# Editing a nanobody against NlpE

The target was copper resistance protein NlpE from Pasteurellaceae.

Target sequence: MKKLTLIALATILSACSMLQQKTVSGTYQGTLPCADCEKIEAKLELNNDGTYQYSTIYHKNKEQHPFIEKGTYSWDANKSGVIRLINSDNIAIKVADTYAEFCDASGNTINSKKLNYKLQKVVQ

Starting nanobody, numbered sequentially rather than by an antibody scheme: QVQLVESGGGLVQPGGSLRLSCAASGFKFDRYTMNWVRQPPGKGLEWVSDITAIGGDTTYVDSVEGRFTIIRDNDKKMVYLQMTSLKTEDTAVYYCAKDSPFGEPGEFDHEGQGTQVTVSS

The predicted pose of the binder on its target:
Amino acid sequence: MKKLTLIALATILSACSMLQQKTVSGTYQGTLPCADCEKIEAKLELNNDGTYQYSTIYHKNKEQHPFIEKGTYSWDANKSGVIRLINSDNIAIKVADTYAEFCDASGNTINSKKLNYKLQKVVQ
Amino acid sequence: QVQLVESGGGLVQPGGSLRLSCAASGFKFDRYTMNWVRQPPGKGLEWVSDITAIGGDTTYVDSVEGRFTIIRDNDKKMVYLQMTSLKTEDTAVYYCAKDSPFGEPGEFDHEGQGTQVTVSS
Repeated sequence: MKKLTLIALATILSACSMLQQKTVSGTYQGTLPCADCEKIEAKLELNNDGTYQYSTIYHKNKEQHPFIEKGTYSWDANKSGVIRLINSDNIAIKVADTYAEFCDASGNTINSKKLNYKLQKVVQ
Repeated sequence: QVQLVESGGGLVQPGGSLRLSCAASGFKFDRYTMNWVRQPPGKGLEWVSDITAIGGDTTYVDSVEGRFTIIRDNDKKMVYLQMTSLKTEDTAVYYCAKDSPFGEPGEFDHEGQGTQVTVSS
């Protein structure tokens, strides 16, 4: 009796992991604020296999500085709907149906009236 | 897992020189503006200097301009503060600090113990 209950809990957790993987895959693009430059052009690719590519172009003094970061993402243990980019300084991102929103280090949305932290999902 | 380790402080006479070092690890160092901040005895933190990640532009608080030089080495993940013409009012614990990537301007992360600079006759 008690062993069957533990098996049911394990299968529920596996189903949640599968559903979350399906809902976040895609390409997200936009412009992020930059503290020491004019803007950051960003593209975030989230793959079904749990890998990502984070491509950025920093714009400063009419120069462009590109970076490409690759790794794996995982769900934050404490913040619902938040993933962490493991090889990108553990950056926290809240993923919604149509956008990915960059968060503070604690995984909370930044709530700025002037600044945009959302990358829009590319419709394919 | 961000770590910032300051060193190079000490006791020095007025007019003397010191070079402070900050060893950084646990983050993509070449993405962040790095700062020196200081805490004089019985006072709050005072911003001293910064150096940007893109372009390496430097700024200084007025009281140290012309005397202090901030330097970064991205290959070694090091920040330095070359201090010359030291004054008694420069006495403080010095911390290096990383800017927050998406936080408000003027918010700093510092996790190190700092390094004590004492300028006294």

Nothing was measured experimentally; all structures and binding effects are computational predictions.

## 1. Positions 57 and 102

The mutant with D to G at position 57 and F to Y at position 102 was predicted to bind worse than the incumbent, the starting design. Binder D57 had formed a salt bridge with target K60, while binder F102 had nestled among target L32, I91, F102 and Y117. The mutant could not be placed reliably, so its contacts offered no explanation.

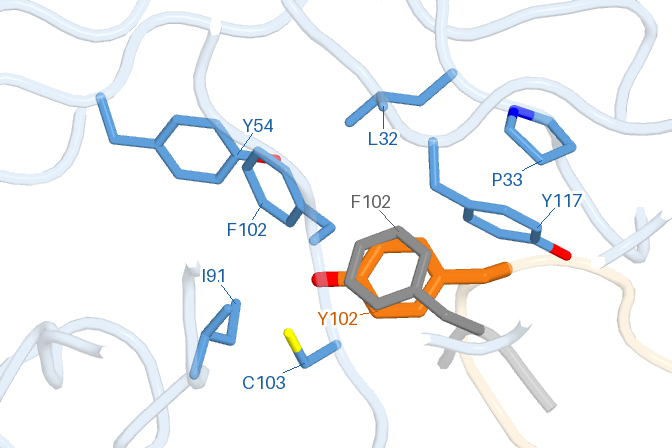
F to Y at position 102, with the old side chain gray, the new one orange, and target residues including L32, Y54 and Y117 blue. Dashes in these pictures mark polar contacts in a single prediction; the text follows the consensus of the predictions, so the two can differ.

## 2. Positions 31 and 102

R to S at position 31 with F to N at position 102: a much worse predicted binder. Binder R31 had lain against target Y58 and F67 and paired with E69. No dependable pose emerged, but two smaller polar residues plausibly sacrificed both charge pairing and hydrophobic burial.

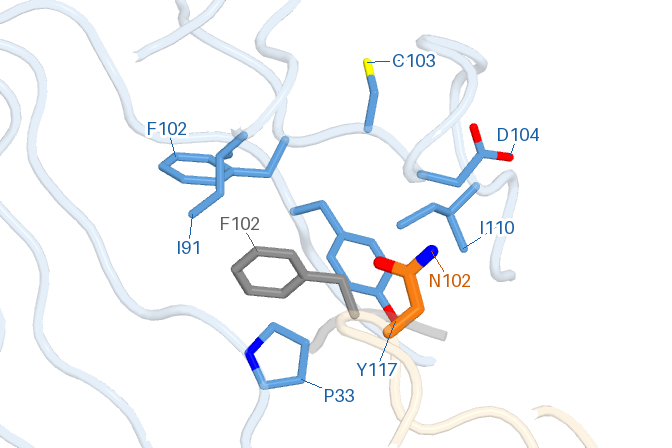
F to N at position 102, overlaid on the earlier pose near target I91, F102 and Y117.

## 3. Positions 27, 53 and 102

With F to R at position 27, A to K at position 53 and F to M at position 102, the mutant was expected to finish far behind the incumbent. Binder F27 had only grazed target D89, and the binder's A53 backbone had hydrogen-bonded to target D36. The new arrangement was uncertain, leaving the cause open.

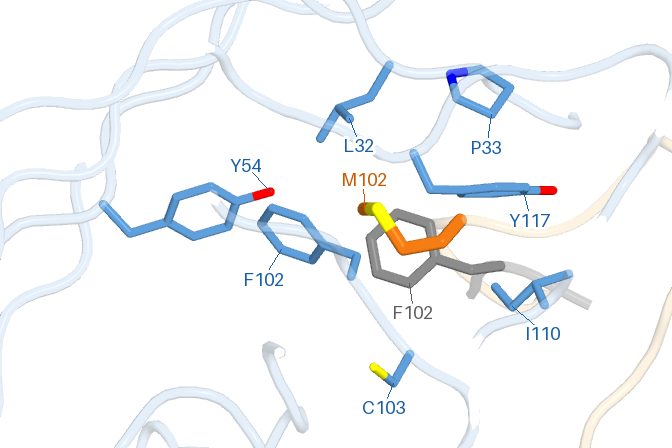
F to M at position 102, near target L32, F102 and Y117.

## 4. Positions 27 and 57

Tried F to D at position 27 and D to A at position 57; modelled binding dropped sharply. The pose was unresolved. Alanine could not retain the salt bridge to target K60, and an aspartate near target D89 may have been repelled.

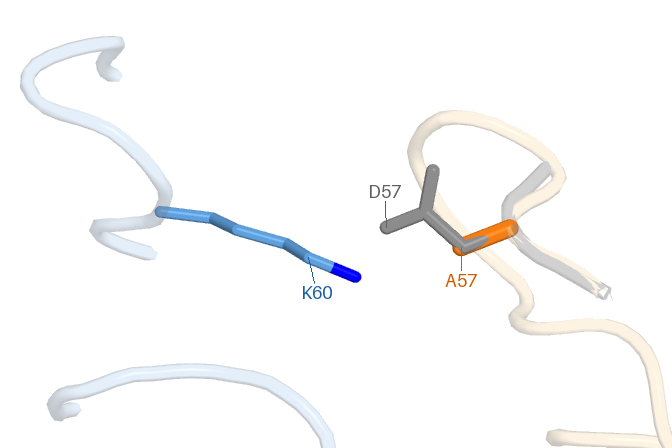
D to A at position 57, overlaid on the earlier pose beside target K60.

## 5. Positions 27, 32 and 102

Predicted affinity for F to I at position 27, Y to F at position 32 and F to V at position 102: compromised. Binder Y32 had hydrogen-bonded to target D89. Losing its hydroxyl or shrinking binder residue 102 could have hurt, though there was no trustworthy pose to check.

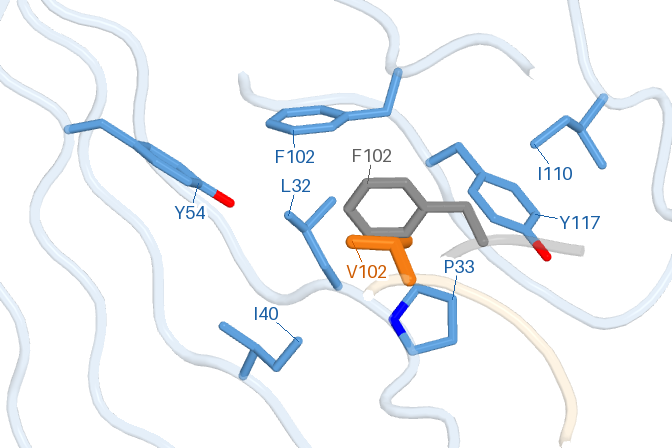
F to V at position 102, near target L32, I40 and F102.

## 6. Positions 28, 31 and 102

After K to Y at position 28, R to V at position 31 and F to M at position 102, computed affinity decreased greatly. Binder K28 had touched target E69 and D89 and hydrogen-bonded to the N87 backbone. The new contacts were undetermined, but removing two positive charges beside this acidic patch may have been costly.

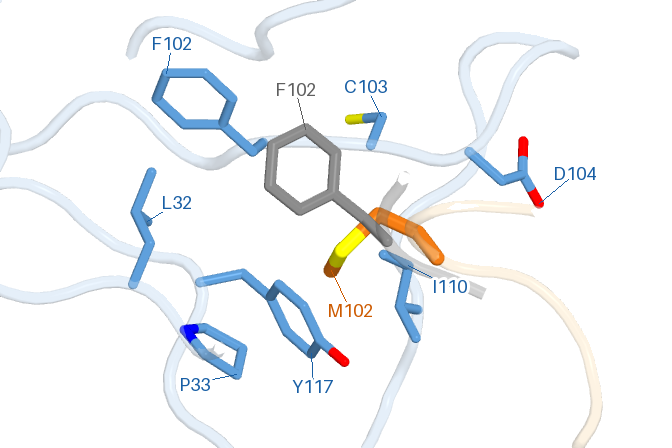
F to M at position 102, overlaid on the earlier pose near target L32, F102 and Y117.

## 7. Positions 33, 54 and 102

The form with T to N at position 33, I to L at position 54 and F to D at position 102 performed far worse than the incumbent in prediction. Binder T33 had hydrogen-bonded to target D36, and binder I54 had rested against target Y58, K60, H65 and F67. With no settled pose, a carboxylate in the hydrophobic site around binder residue 102 was only one suspect.

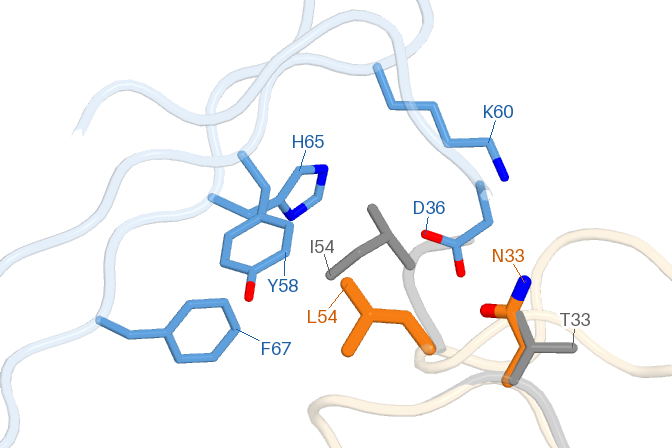
I to L at position 54 and T to N at position 33, overlaid on the earlier pose near target D36, Y58 and F67.

## 8. Positions 101 and 102

P to R at position 101 with F to Y at position 102: a much better predicted binder, and the new incumbent. Binder P101 had made no lasting contact, whereas R101 formed salt bridges with target E69 and D89 and leaned on I91. Binder Y102 kept the phenylalanine's contacts, reached target I40 and hydrogen-bonded to Y54. The pose shifted, and the binder's I54 backbone gained a hydrogen bond to target D36.

Arginine seemed to complement the acidic patch, while tyrosine offered a ring for burial and a hydroxyl for a polar partner. Neither edit was isolated, and the same tyrosine had appeared in the unsuccessful mutant 1.

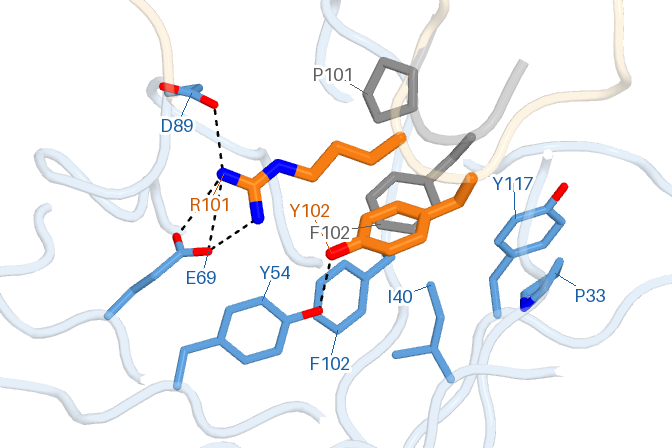
F to Y at position 102 and P to R at position 101, near target Y54, E69 and D89.

## 9. Positions 28, 52 and 54

With K to L at position 28, T to S at position 52 and I to V at position 54, the mutant was expected to come out ahead, and it became the incumbent. Binder L28 kept contact with target E69 and D89 and added S88. Binder S52 touched target D36 and K60 but lacked threonine's hydrogen bond to K60. Binder V54 kept isoleucine's packing partners without its backbone hydrogen bonds.

Elsewhere, binder R31 gained a backbone hydrogen bond to target Y58, and binder D57 settled against target K60 and hydrogen-bonded to N61. Binder R101 lost its bridge to target D89. Smaller side chains may have let their neighbours seat better.

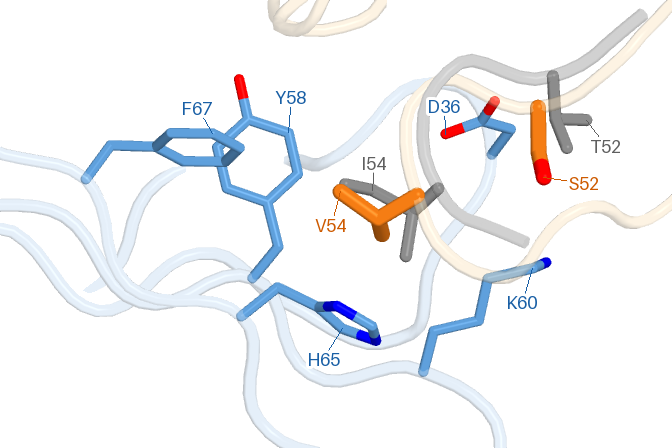
I to V at position 54 and T to S at position 52, near target D36, K60 and F67.

## 10. Positions 51, 57 and 102

Tried I to V at position 51, D to T at position 57 and Y to R at position 102; modelled binding dropped. Binder residue 51 lost a marginal contact with target D36. Binder T57 hydrogen-bonded to target K60 but gave up the salt bridge and the N61 bond. Binder R102 merely brushed target P33, C103 and Y117, suggesting that its charge suited the tyrosine's site poorly.

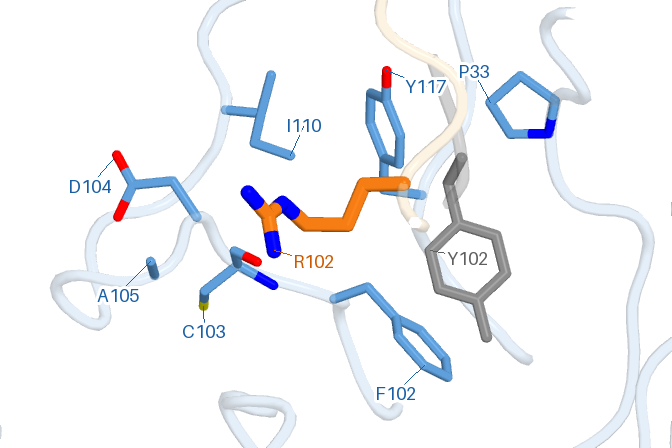
Y to R at position 102, near target P33, C103 and Y117.

## 11. Positions 31, 54 and 102

Predicted affinity for R to L at position 31, V to L at position 54 and Y to W at position 102: severely compromised. Binder L31 touched target Y58 and F67 but lost the E69 salt bridge, while binder L54 kept most of valine's neighbours. Binder W102 made hydrophobic contacts without the hydrogen bonds to target Y54 and Y117. Bulk apparently could not replace these polar interactions.

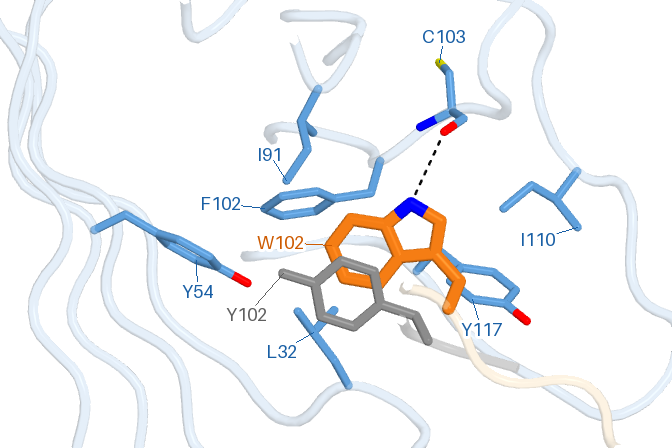
Y to W at position 102, near target L32, I91 and F102.

## 12. Positions 30, 31 and 54

As a result of D to F at position 30, R to H at position 31 and V to E at position 54, computed affinity decreased steeply. Binder D30 had only skimmed target F67. No reliable pose was found, but mostly neutral histidine would pair poorly with target E69, and glutamate may have been ill suited to valine's largely aromatic surroundings.

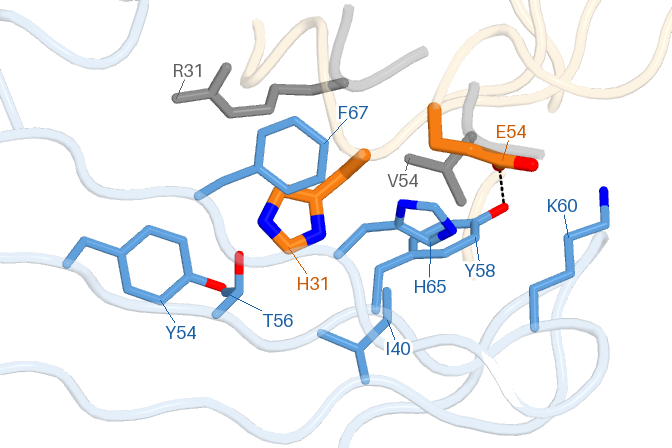
R to H at position 31 and V to E at position 54, near target Y58, H65 and F67.

## 13. Positions 52 and 102

The form with S to H at position 52 and Y to A at position 102 was predicted to perform worse than the incumbent. Binder H52 hydrogen-bonded to target K60. Binder A102 touched target C34 and Y58 but lost the tyrosine's contacts. A new backbone hydrogen bond between binder G103 and target P33 apparently did not offset this, or the bonds lost to target D36, Y58 and N61.

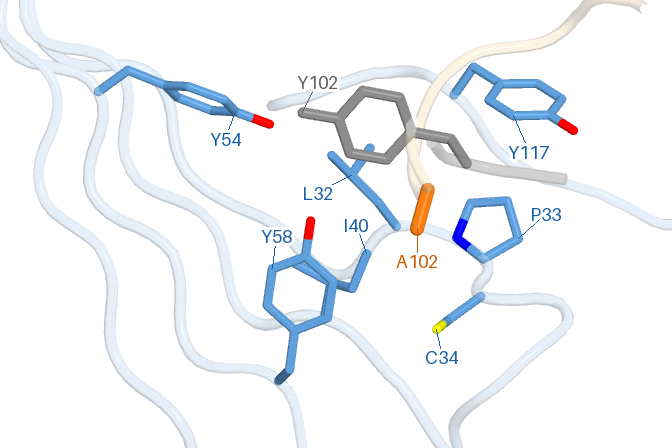
Y to A at position 102, near target C34, Y54 and Y58.

## 14. Positions 30 and 31

D to A at position 30 with R to A at position 31: a much worse predicted binder. Binder residue 30 stayed peripheral, while A31 held on to target Y58 and F67 but lost E69. The pose shifted, and binder L28 parted from target D89. The missing salt bridge was the likelier cause, although the edits were not separated.

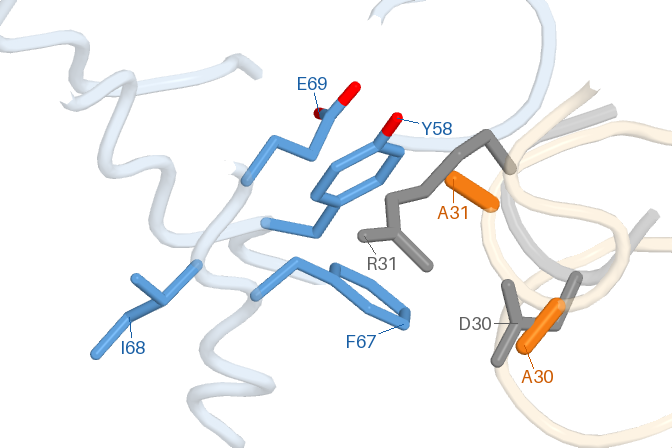
R to A at position 31 and D to A at position 30, near target Y58, F67 and E69.

## 15. Positions 54, 57 and 100

With V to A at position 54, D to E at position 57 and S to N at position 100, the mutant was expected to trail far behind the incumbent. Binder A54 made no persistent contact, probably being too short. Binder E57 still reached target K60 and N61 but formed no salt bridge, and binder N100 lost serine's faint contact with target A35.

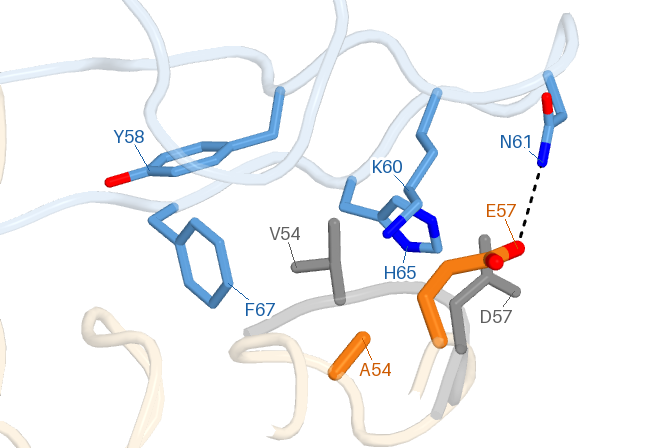
V to A at position 54 and D to E at position 57, near target K60, N61 and F67.

## The final design and what the predictions favor

Mutant 9 was the best overall, with far better predicted binding than the start. It carried L28, S52, V54, R101 and Y102.

Final sequence: QVQLVESGGGLVQPGGSLRLSCAASGFLFDRYTMNWVRQPPGKGLEWVSDISAVGGDTTYVDSVEGRFTIIRDNDKKMVYLQMTSLKTEDTAVYYCAKDSRYGEPGEFDHEGQGTQVTVSS

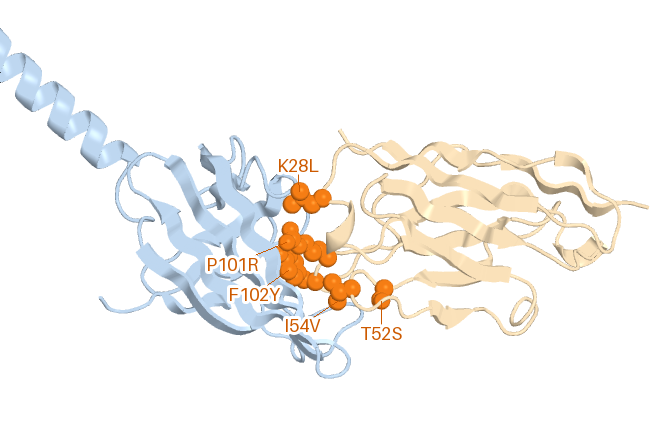
The final complex, with the target pale blue, the binder pale orange and the changed side chains as orange spheres.

The predictions favor arginines at binder positions 31 and 101, facing target E69, and a tyrosine at binder position 102 that lies against target L32, I40 and F102 while hydrogen-bonding to Y54. They also favor a compact branched residue at binder position 54 against target Y58, H65 and F67, and aspartate at binder position 57 for target K60 and N61. In support, binder L28 and Y32 meet target D89, and binder T33, S52 and A53 meet target D36.

Because edits always came in groups, the cautions are inferences. The predictions argue against replacing binder R31 or D57, putting alanine or a charge at position 54, and making position 102 small, charged or bulkier than tyrosine.